Fitting a nanobody to an archaeal DUF234 domain

A surface rich in nonpolar side chains poses a problem of shape: a partner has to displace water from it without leaving cavities or stranding polar groups. The site considered here, on a DUF234 domain-containing protein from Euryarchaeota, combines such side chains with exposed backbone, and the binder is a nanobody. All structures and binding effects below come from computation and should not be taken for experimental results.

Target sequence: MGRWWHKGEEIDIVALNKETREIAIFECKWSRVDEKRAERILDSLKNKAPLLKWYNGKRKEYYGVVGKTIEGKENLREKGYLVFDLKDLESVSF

Starting nanobody: QVQLVESGGGLVQAGGSLRLSCAASGSISIINIMGWYRQAPGKQRELVAAIFPLGSIKYADSVKGRFTLSRDNAKNTVYLQMNSLKPEDTAVYYCNVLSLRRYWGQGTQVTVSS

Backbone model:
């Protein structure tokens, strides 16, 4: 897991699982992120993914955002995006 | 399908130590939040410690300096090392994994006697 850059592009987090050929591409925004901004960030990550030369076309890709607060997390998760914020840690009722 | 297997709870004297482990199996995303919550009788389930995808860890104020969360990514396992245990740490401890959905373990009892 680490930062990646190529030709002026930067991705905050790249994580690999070599056994499952999975790659996760993340951006960290320590701010409030509304759903439309989260979607723009996720779209940008999708556009950068092909520049990561590791089993391209033969890997499972995940895209995500980590933020202070993210609006629309349920909808984003239904679309298959991995989204996490500080509210995810609050006390939880069963 | 995700399954969480917790171990390491039990009875210990105040000042003692316990180490909890939680192994996650099944279709888990490689990016998730993993951690521990606890629930004492008559109280809400509260955060103890959680590790974010970047490796940053959030601890409840009541356990800072006494508890250490760690993760073995290869085994999809988190460990909670609990030192200097106090009677107020007595609770059922639940493993939690958050990815596309939130998953809970069945809970493991920790009892700290005076």
């Amino acid at each position: 897991m680490g930062r990646w850059w190529h030709k002026g592009e930067e991705i905050d987090i790249v994580a690999l699982n070599k056994e499952t050929r999975e790659i996760a591409i993340f951006e960290c925004k320590w701010s409030r992120v509304d759903e439309k901004r989260a979607e723009r960030i996720l779209d940008s990550l999708k556009n950068k993914a092909p520049l990561l030369k590791w089993y391209n076309g033969k890997r499972k890709e995940y895209y995500g955002v980590v933020g202070k607060t993210i609006e629309g997390k349920e909808n984003l998760r239904e679309k298959g995006y991995l989204v996490f914020d500080l509210k995810d840690l609050e006390s939880v009722s069963f | 399908q995700v399954q969480l297997v917790e171990s390491g709870g039990g009875l210990v004297q105040a000042g003692g130590s316990l180490r909890l482990s939680c192994a996650a199996s099944g279709s888990i995303s490689i990016i998730n939040i993993m951690g521990w919550y606890r629930q004492a009788p008559g109280k809400q389930r509260e955060l103890v410690a959680a590790i974010f995808p970047l490796g940053s860890i959030k601890y409840a104020d009541s356990v800072k300096g006494r508890f250490t969360l760690s993760r073995d990514n290869a085994k999809n396992t988190v460990y909670l090392q609990m030192n200097s245990l106090k009677p107020e740490d007595t609770a059922v401890y639940y493993c939690n994994v958050l990815s596309l959905r939130r998953y809970w373990g069945q809970g493991t009892q920790v009892t700290v006697s005076s």

Residues are numbered sequentially along each chain, without an antibody numbering scheme. Every mutation is in the binder, and each mutant is compared with the parent sequence, meaning the best design up to that point.

The first mutant combines I30V and L100Y. Ile30 in CDR1 lies along target residues Ala15 to Asn17 and Glu22 to Ala24, while Leu100 in CDR3 meets target Gly80 and Leu82. Predicted affinity roughly matches that of the parent sequence, which is kept. Tyr100 adds a hydrogen bond to the target's Gly80 backbone and reaches Tyr81, but Val30 loses nearly all its packing. Gain and loss may cancel.

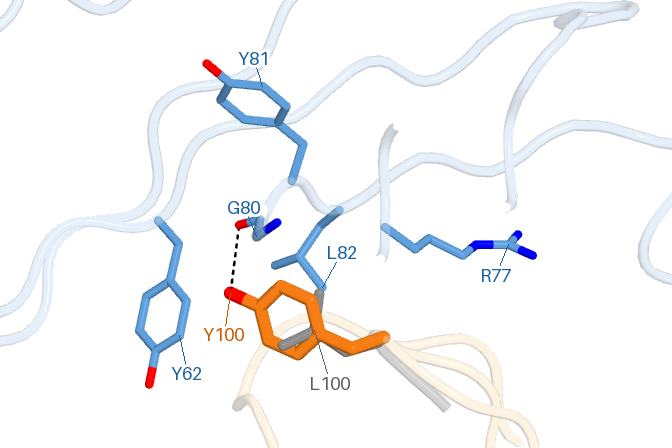
L100Y beside target Gly80, Tyr81 and Leu82, with the old side chain gray, the new one orange and the target's residues blue. These views use one predicted model apiece and draw its polar contacts as dashes; the text goes by what most predictions agree on, which may be fewer bonds.

I31V shortens a CDR1 residue touching target Ala24, Phe26 and Phe84, and L54F enlarges a CDR2 residue touching target Ile13 and Cys28. Placed in the parent sequence, the pair shifts predicted binding favorably and is carried forward. Val31 gives up Phe84, while Phe54 spans target Met1, Ile13, Phe26 and Val66. The ring plausibly covers this nonpolar patch better than leucine does. In the framework, Gln44 and Arg45 also gain hydrogen bonds to target Ser93 and Val92, respectively.

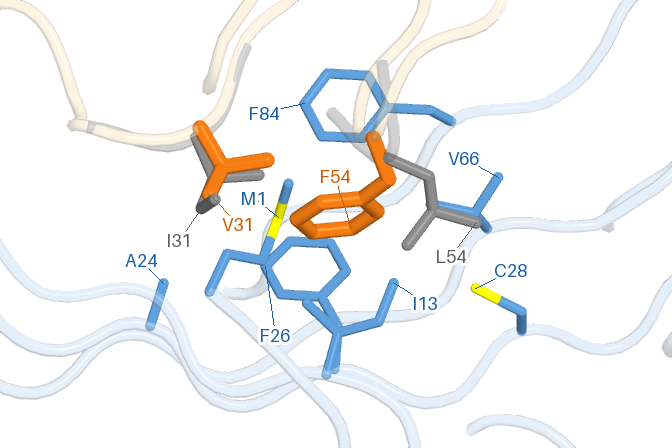
I31V and L54F among target Met1, Ile13, Phe26, Val66 and Phe84.

S29T, P53T and L98I alter all three loops. Ser29 touches target Tyr62 and Leu82, Pro53 touches Val66 and Phe84, and Leu98 touches Arg77, Phe84 and Asp88. This mutant is predicted to be better able to bind and becomes the parent sequence. Thr29 keeps the same partners, Thr53 has no lasting contact, and Ile98 loses Arg77. Although binder Val31 now reaches target Phe84, the contacts do not readily explain the gain.

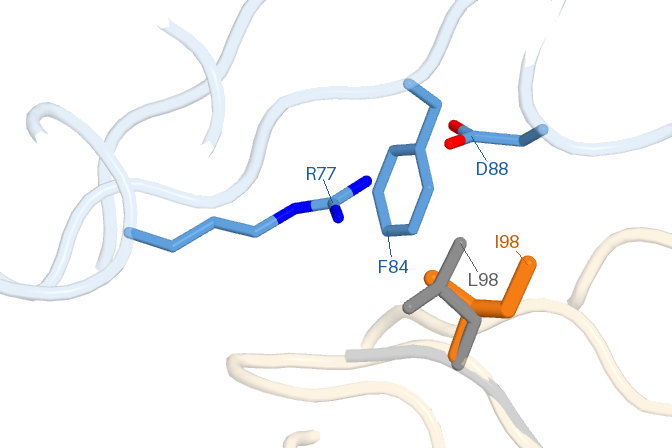
L98I near target Arg77, Phe84 and Asp88.

V31I, F54L and I98L restore three starting residues. In this parent sequence, Val31 touches target Phe26 and Phe84, Phe54 only Ile13, and Ile98 Phe84 and Asp88. The restored form is expected to grip less tightly and is dropped. Yet Ile31 adds target Ala15, Leu54 adds Met1 and Leu98 regains Arg77, so touching more residues need not mean fitting them better.

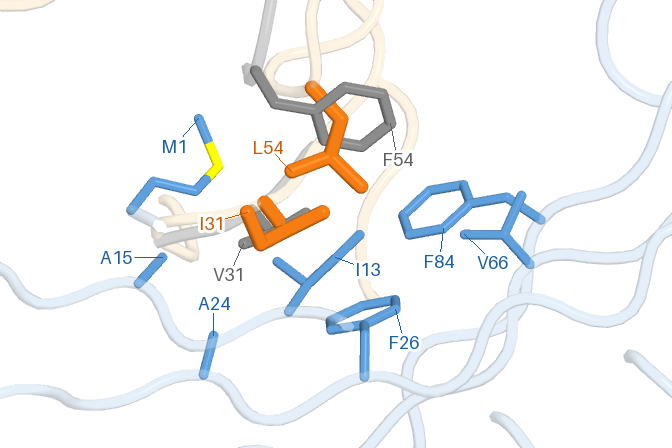
V31I and F54L near target Met1, Ile13, Ala15, Phe26 and Phe84.

I33W, I98Y and S99W introduce large rings. Ile33 rests on target Phe84 and Leu89, Ile98 on Phe84 and Asp88, and Ser99 grazes Arg77, Leu82 and Phe84. For this mutant, predicted binding is much lower. No reliable bound arrangement emerges, possibly because the rings crowd one another around target Phe84.

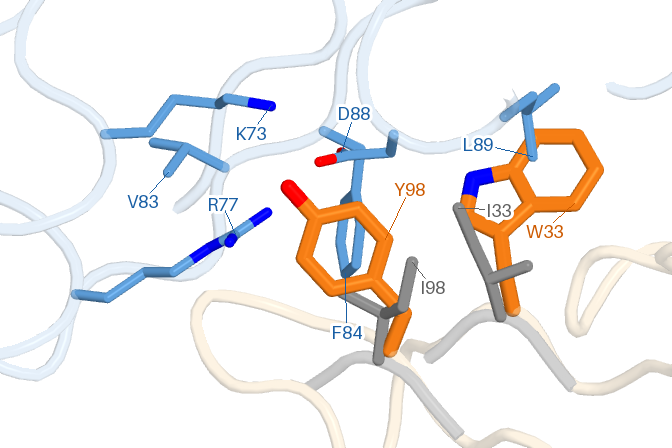
I98Y and I33W laid onto the parent's pose, near target Arg77, Phe84, Asp88 and Leu89.

T53P and S56G change two CDR2 residues, neither in lasting contact with the target. Predicted affinity increases, and both mutations enter the parent sequence. Pro53 again lies against target Phe84, while Gly56 stays out of contact. Binder Ile33 gains target Asp88, Phe52 regains Asp85, and framework Tyr37 forms a hydrogen bond to the Glu90 backbone. Proline restricts a backbone and glycine permits unusual turns, so together they may settle the loop into a better shape.

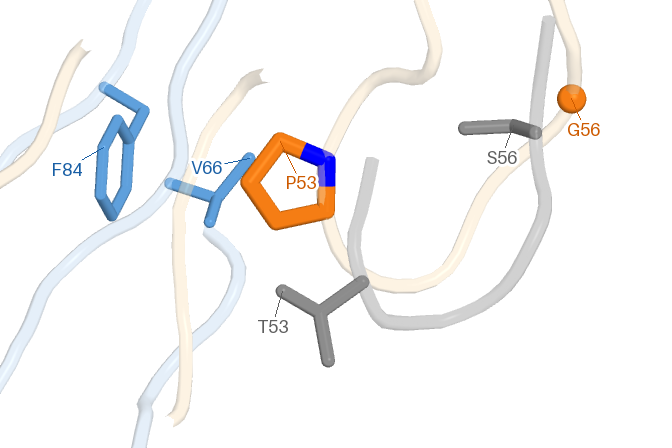
T53P and S56G near target Val66 and Phe84, with the previous binder laid onto the mutant's pose.

I33V and P53A trim Ile33, which touches target Phe84, Asp88 and Leu89, and Pro53, which touches Phe84. Together they shift predicted binding unfavorably. Both new residues still meet Phe84, but Val33 reaches nothing else. Lost packing and a looser CDR2 could each contribute.

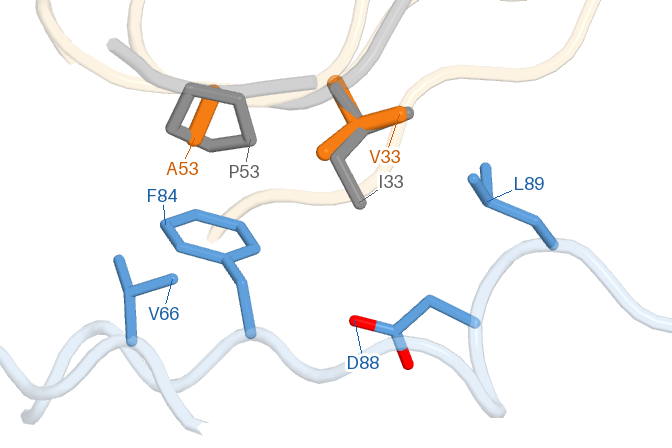
I33V and P53A near target Phe84, Asp88 and Leu89.

V31M lengthens the residue on target Phe26 and Phe84, and F52I replaces a ring spanning target Trp30, Val66, Phe84, Asp85 and Leu89. The mutant is predicted to be less able to bind. Met31 trades Phe84 for target Met1, and Ile52 retains only Leu89. Nonpolar character alone seems a poor substitute for the ring's broad face.

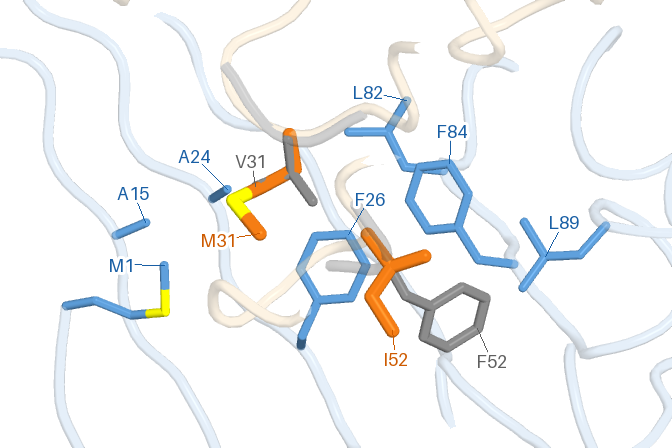
V31M and F52I near target Met1, Phe26, Phe84 and Leu89.

I30V returns, now with F54L. Ile30 touches target Ala15, Glu22, Ile23 and Ala24, and Phe54 covers Met1, Ile13, Phe26 and Val66. This form is modelled as gripping far less tightly. Val30 shifts toward target Leu16 and Asn17, and Leu54 touches only Ile13 and Cys28. Since I30V was tolerated alongside L100Y, the lost ring is the likelier cause, though neither mutation is tested alone.

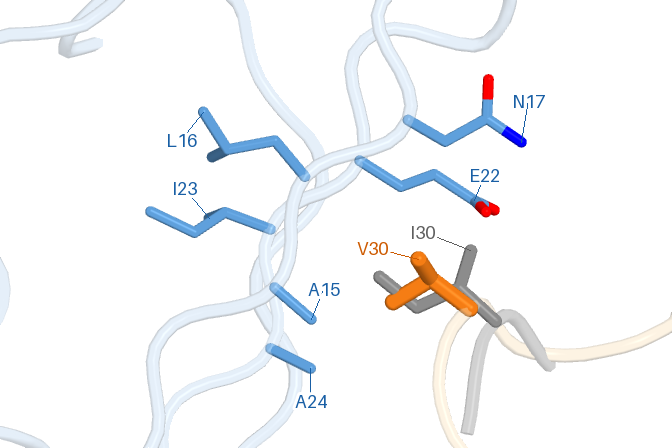
I30V beside target Ala15 to Asn17 and Glu22 to Ala24.

I33H puts a polar ring in place of the isoleucine on target Phe84, Asp88 and Leu89, while R102V removes an arginine that donates a hydrogen bond to the Asp88 backbone. For this pair, computed binding is lower. His33 loses Leu89, Val102 merely brushes target Arg77, and binder Tyr37 loses its bond to Glu90. Valine's side chain cannot donate a hydrogen bond, which may account for part of the decline.

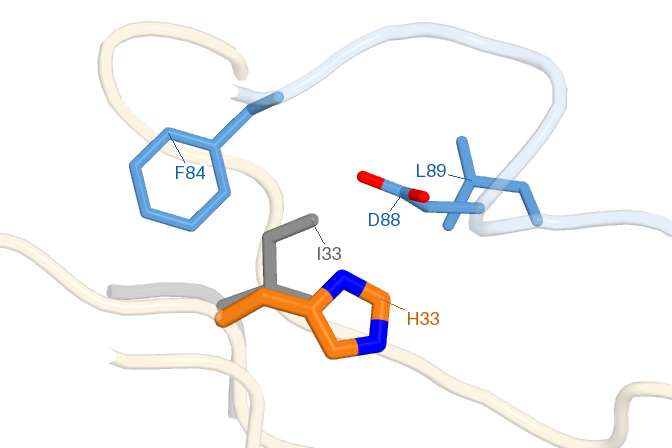
I33H near target Phe84, Asp88 and Leu89.

I33Y and L100W enlarge Ile33, on target Phe84, Asp88 and Leu89, and Leu100, on target Gly80 and Leu82. Predicted affinity decreases sharply. Both rings keep the old partners and add hydrogen bonds to the target backbone, Tyr33 at Asp88 and Trp100 at Gly80, while binder Ile30 loses target Ala15. The contacts leave so large a drop unexplained, although strain from the added bulk is possible.

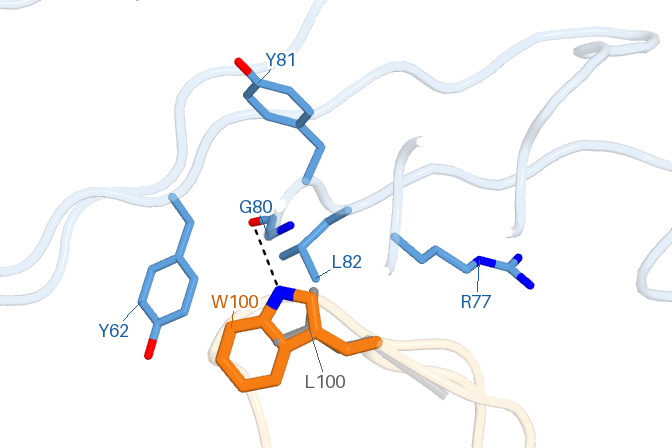
L100W near target Tyr62, Gly80 and Leu82.

F54Y adds a hydroxyl to the ring on target Met1, Ile13, Phe26 and Val66, and S99A removes one from the serine grazing Arg77, Leu82 and Phe84. In the parent sequence, they shift predicted binding very unfavorably. Ala99 sits much as serine did, but Tyr54 moves toward target Cys28 and Trp30, keeping only Val66. Binder Ile33 also loses target Asp88 and Leu89. A hydroxyl is costly to bury without a partner, which may push the ring off its patch.

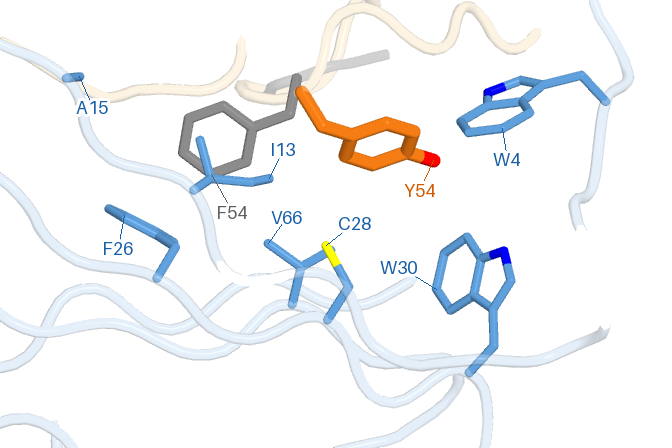
F54Y near target Ile13, Phe26, Cys28, Trp30 and Val66.

F54L, I98E and L100V alter Phe54 on the target's Ile13 patch, Ile98 on target Phe84 and Asp88, and Leu100 on Gly80 and Leu82. The mutant is expected to be far less able to bind, and its placement is uncertain. Two nonpolar side chains shrink and a carboxylate is introduced near the acidic Asp88, any of which could be responsible.

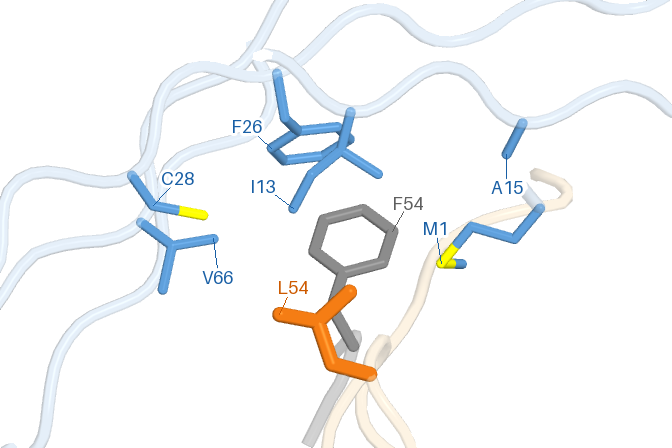
F54L near target Met1, Ile13, Phe26 and Val66.

T29R adds a positive charge where threonine touches target Tyr62 and Leu82, and R102E reverses the charge of the residue bonded to the Asp88 backbone. This form has a much weaker predicted grip. Arg29 keeps the same neighbors, whereas Glu102 makes no lasting contact. Glutamate cannot replace arginine as a donor and may be repelled by the target's acidic Asp88 and Glu90.

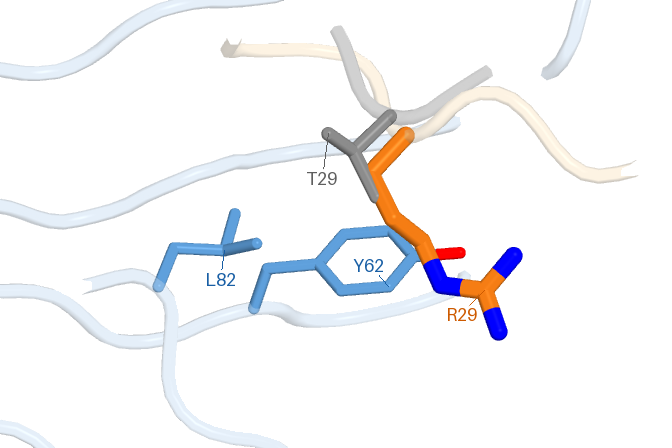
T29R beside target Tyr62 and Leu82.

F52V, P53I and I98M change three residues that all touch target Phe84, with Phe52 also covering Trp30, Val66, Asp85 and Leu89, and Ile98 touching Asp88. For this mutant, modelled binding is far lower. Ile53 adds target Val66 and Met98 exchanges Asp88 for Arg77, but Val52 holds only Leu89. As with F52I, losing the ring probably leaves nonpolar surface uncovered.

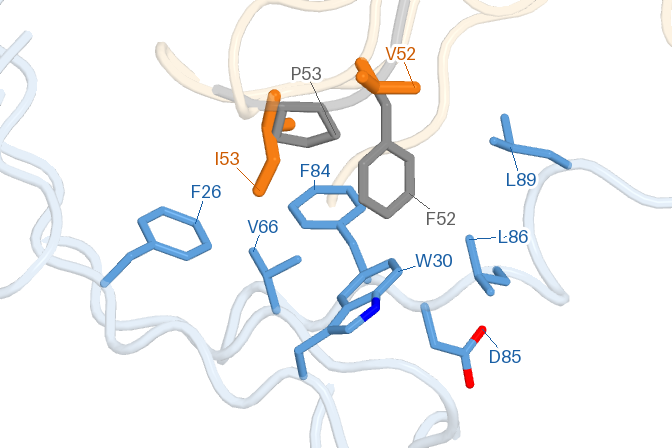
F52V and P53I near target Trp30, Val66, Phe84 and Leu89.

F54L is next paired with S99G. Phe54 covers target Met1, Ile13, Phe26 and Val66, whereas Ser99 only skims Arg77, Leu82 and Phe84. Predicted affinity falls steeply. Gly99 remains peripheral, Leu54 again retreats to target Ile13 and Cys28, and binder Ile33 loses Asp88 and Leu89. The recurring pattern points to position 54, though glycine may also loosen CDR3.

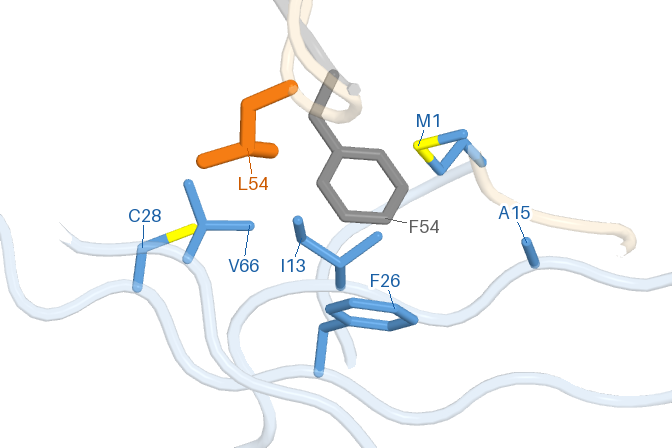
F54L near target Ile13, Phe26, Cys28 and Val66.

F52Y, F54M and R102L alter both CDR2 rings, which together span the target from Ile13 to Leu89, and the arginine bonded to the Asp88 backbone. The combination shifts predicted binding strongly for the worse. With no dependable model of the complex, the cost cannot be divided among the added hydroxyl, the lost ring and the lost donor.

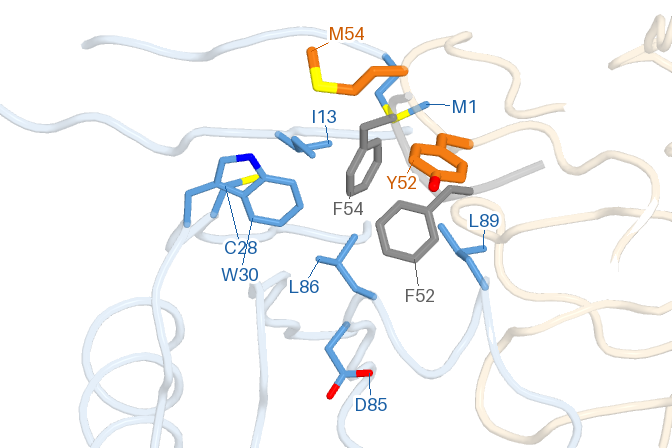
F52Y and F54M near target Met1, Ile13, Trp30, Asp85 and Leu89.

F52Y and P53N add polar groups where Phe52 touches target Trp30, Val66, Phe84, Asp85 and Leu89, and Pro53 touches Phe84. The mutant is predicted to be much less able to bind. Tyr52 keeps only Phe84, Asn53 makes no lasting contact, and binder Phe54 loses target Phe26. Since threonine at 53 was tolerated in an earlier parent sequence, the tyrosine hydroxyl is a reasonable suspect.

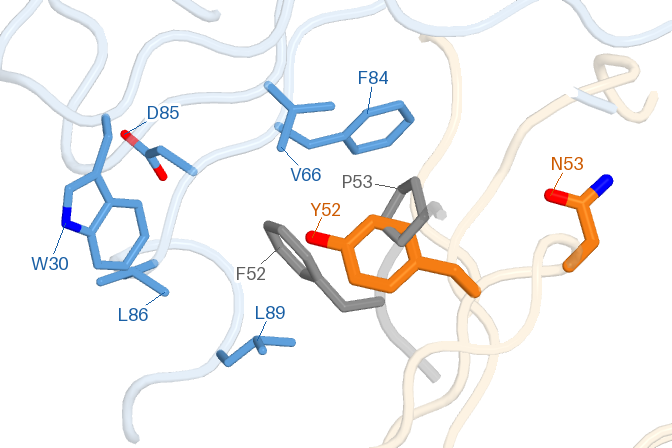
F52Y and P53N near target Trp30, Val66, Phe84 and Leu89.

The best design overall is the parent sequence established by T53P and S56G. It differs from the start by S29T, I31V, L54F, S56G and L98I, has a confidently modelled interface, and is predicted to bind far better.

Final nanobody: QVQLVESGGGLVQAGGSLRLSCAASGSITIVNIMGWYRQAPGKQRELVAAIFPFGGIKYADSVKGRFTLSRDNAKNTVYLQMNSLKPEDTAVYYCNVISLRRYWGQGTQVTVSS

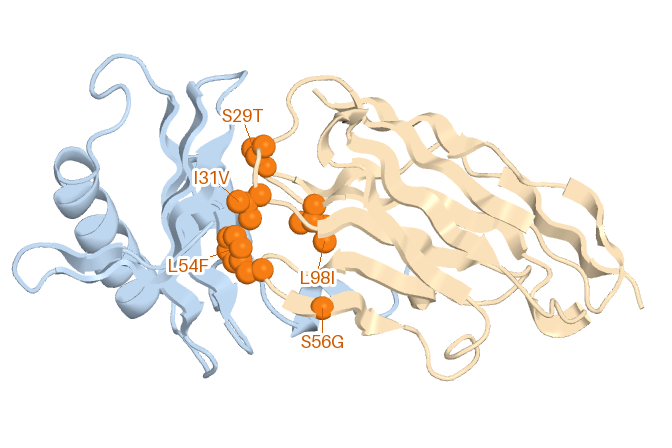
The final complex, with the target pale blue, the binder pale orange and side chains that differ from the start as orange spheres.

The predictions favor a binder with two phenylalanines in CDR2: Phe52 across target Trp30, Val66, Phe84 and Leu89, and Phe54 across Met1, Ile13, Phe26 and Val66. Around target Phe84 they favor compact nonpolar residues, namely Val31, Ile33, Pro53 and Ile98, with Gly56 in the CDR2 loop and Thr29, Ile30 and Leu100 at the edges. Hydrogen bonds complete the interface, from binder Arg102 and Tyr37 to the target backbone at Asp88 and Glu90, and from binder Gln44 and Arg45 to target Ser93 and Val92. Because the mutations came in groups, each preference is an inference. On that basis, the predictions argue against shrinking or hydroxylating either phenylalanine, placing rings at position 33, introducing acidic residues near target Asp88, or giving up Arg102.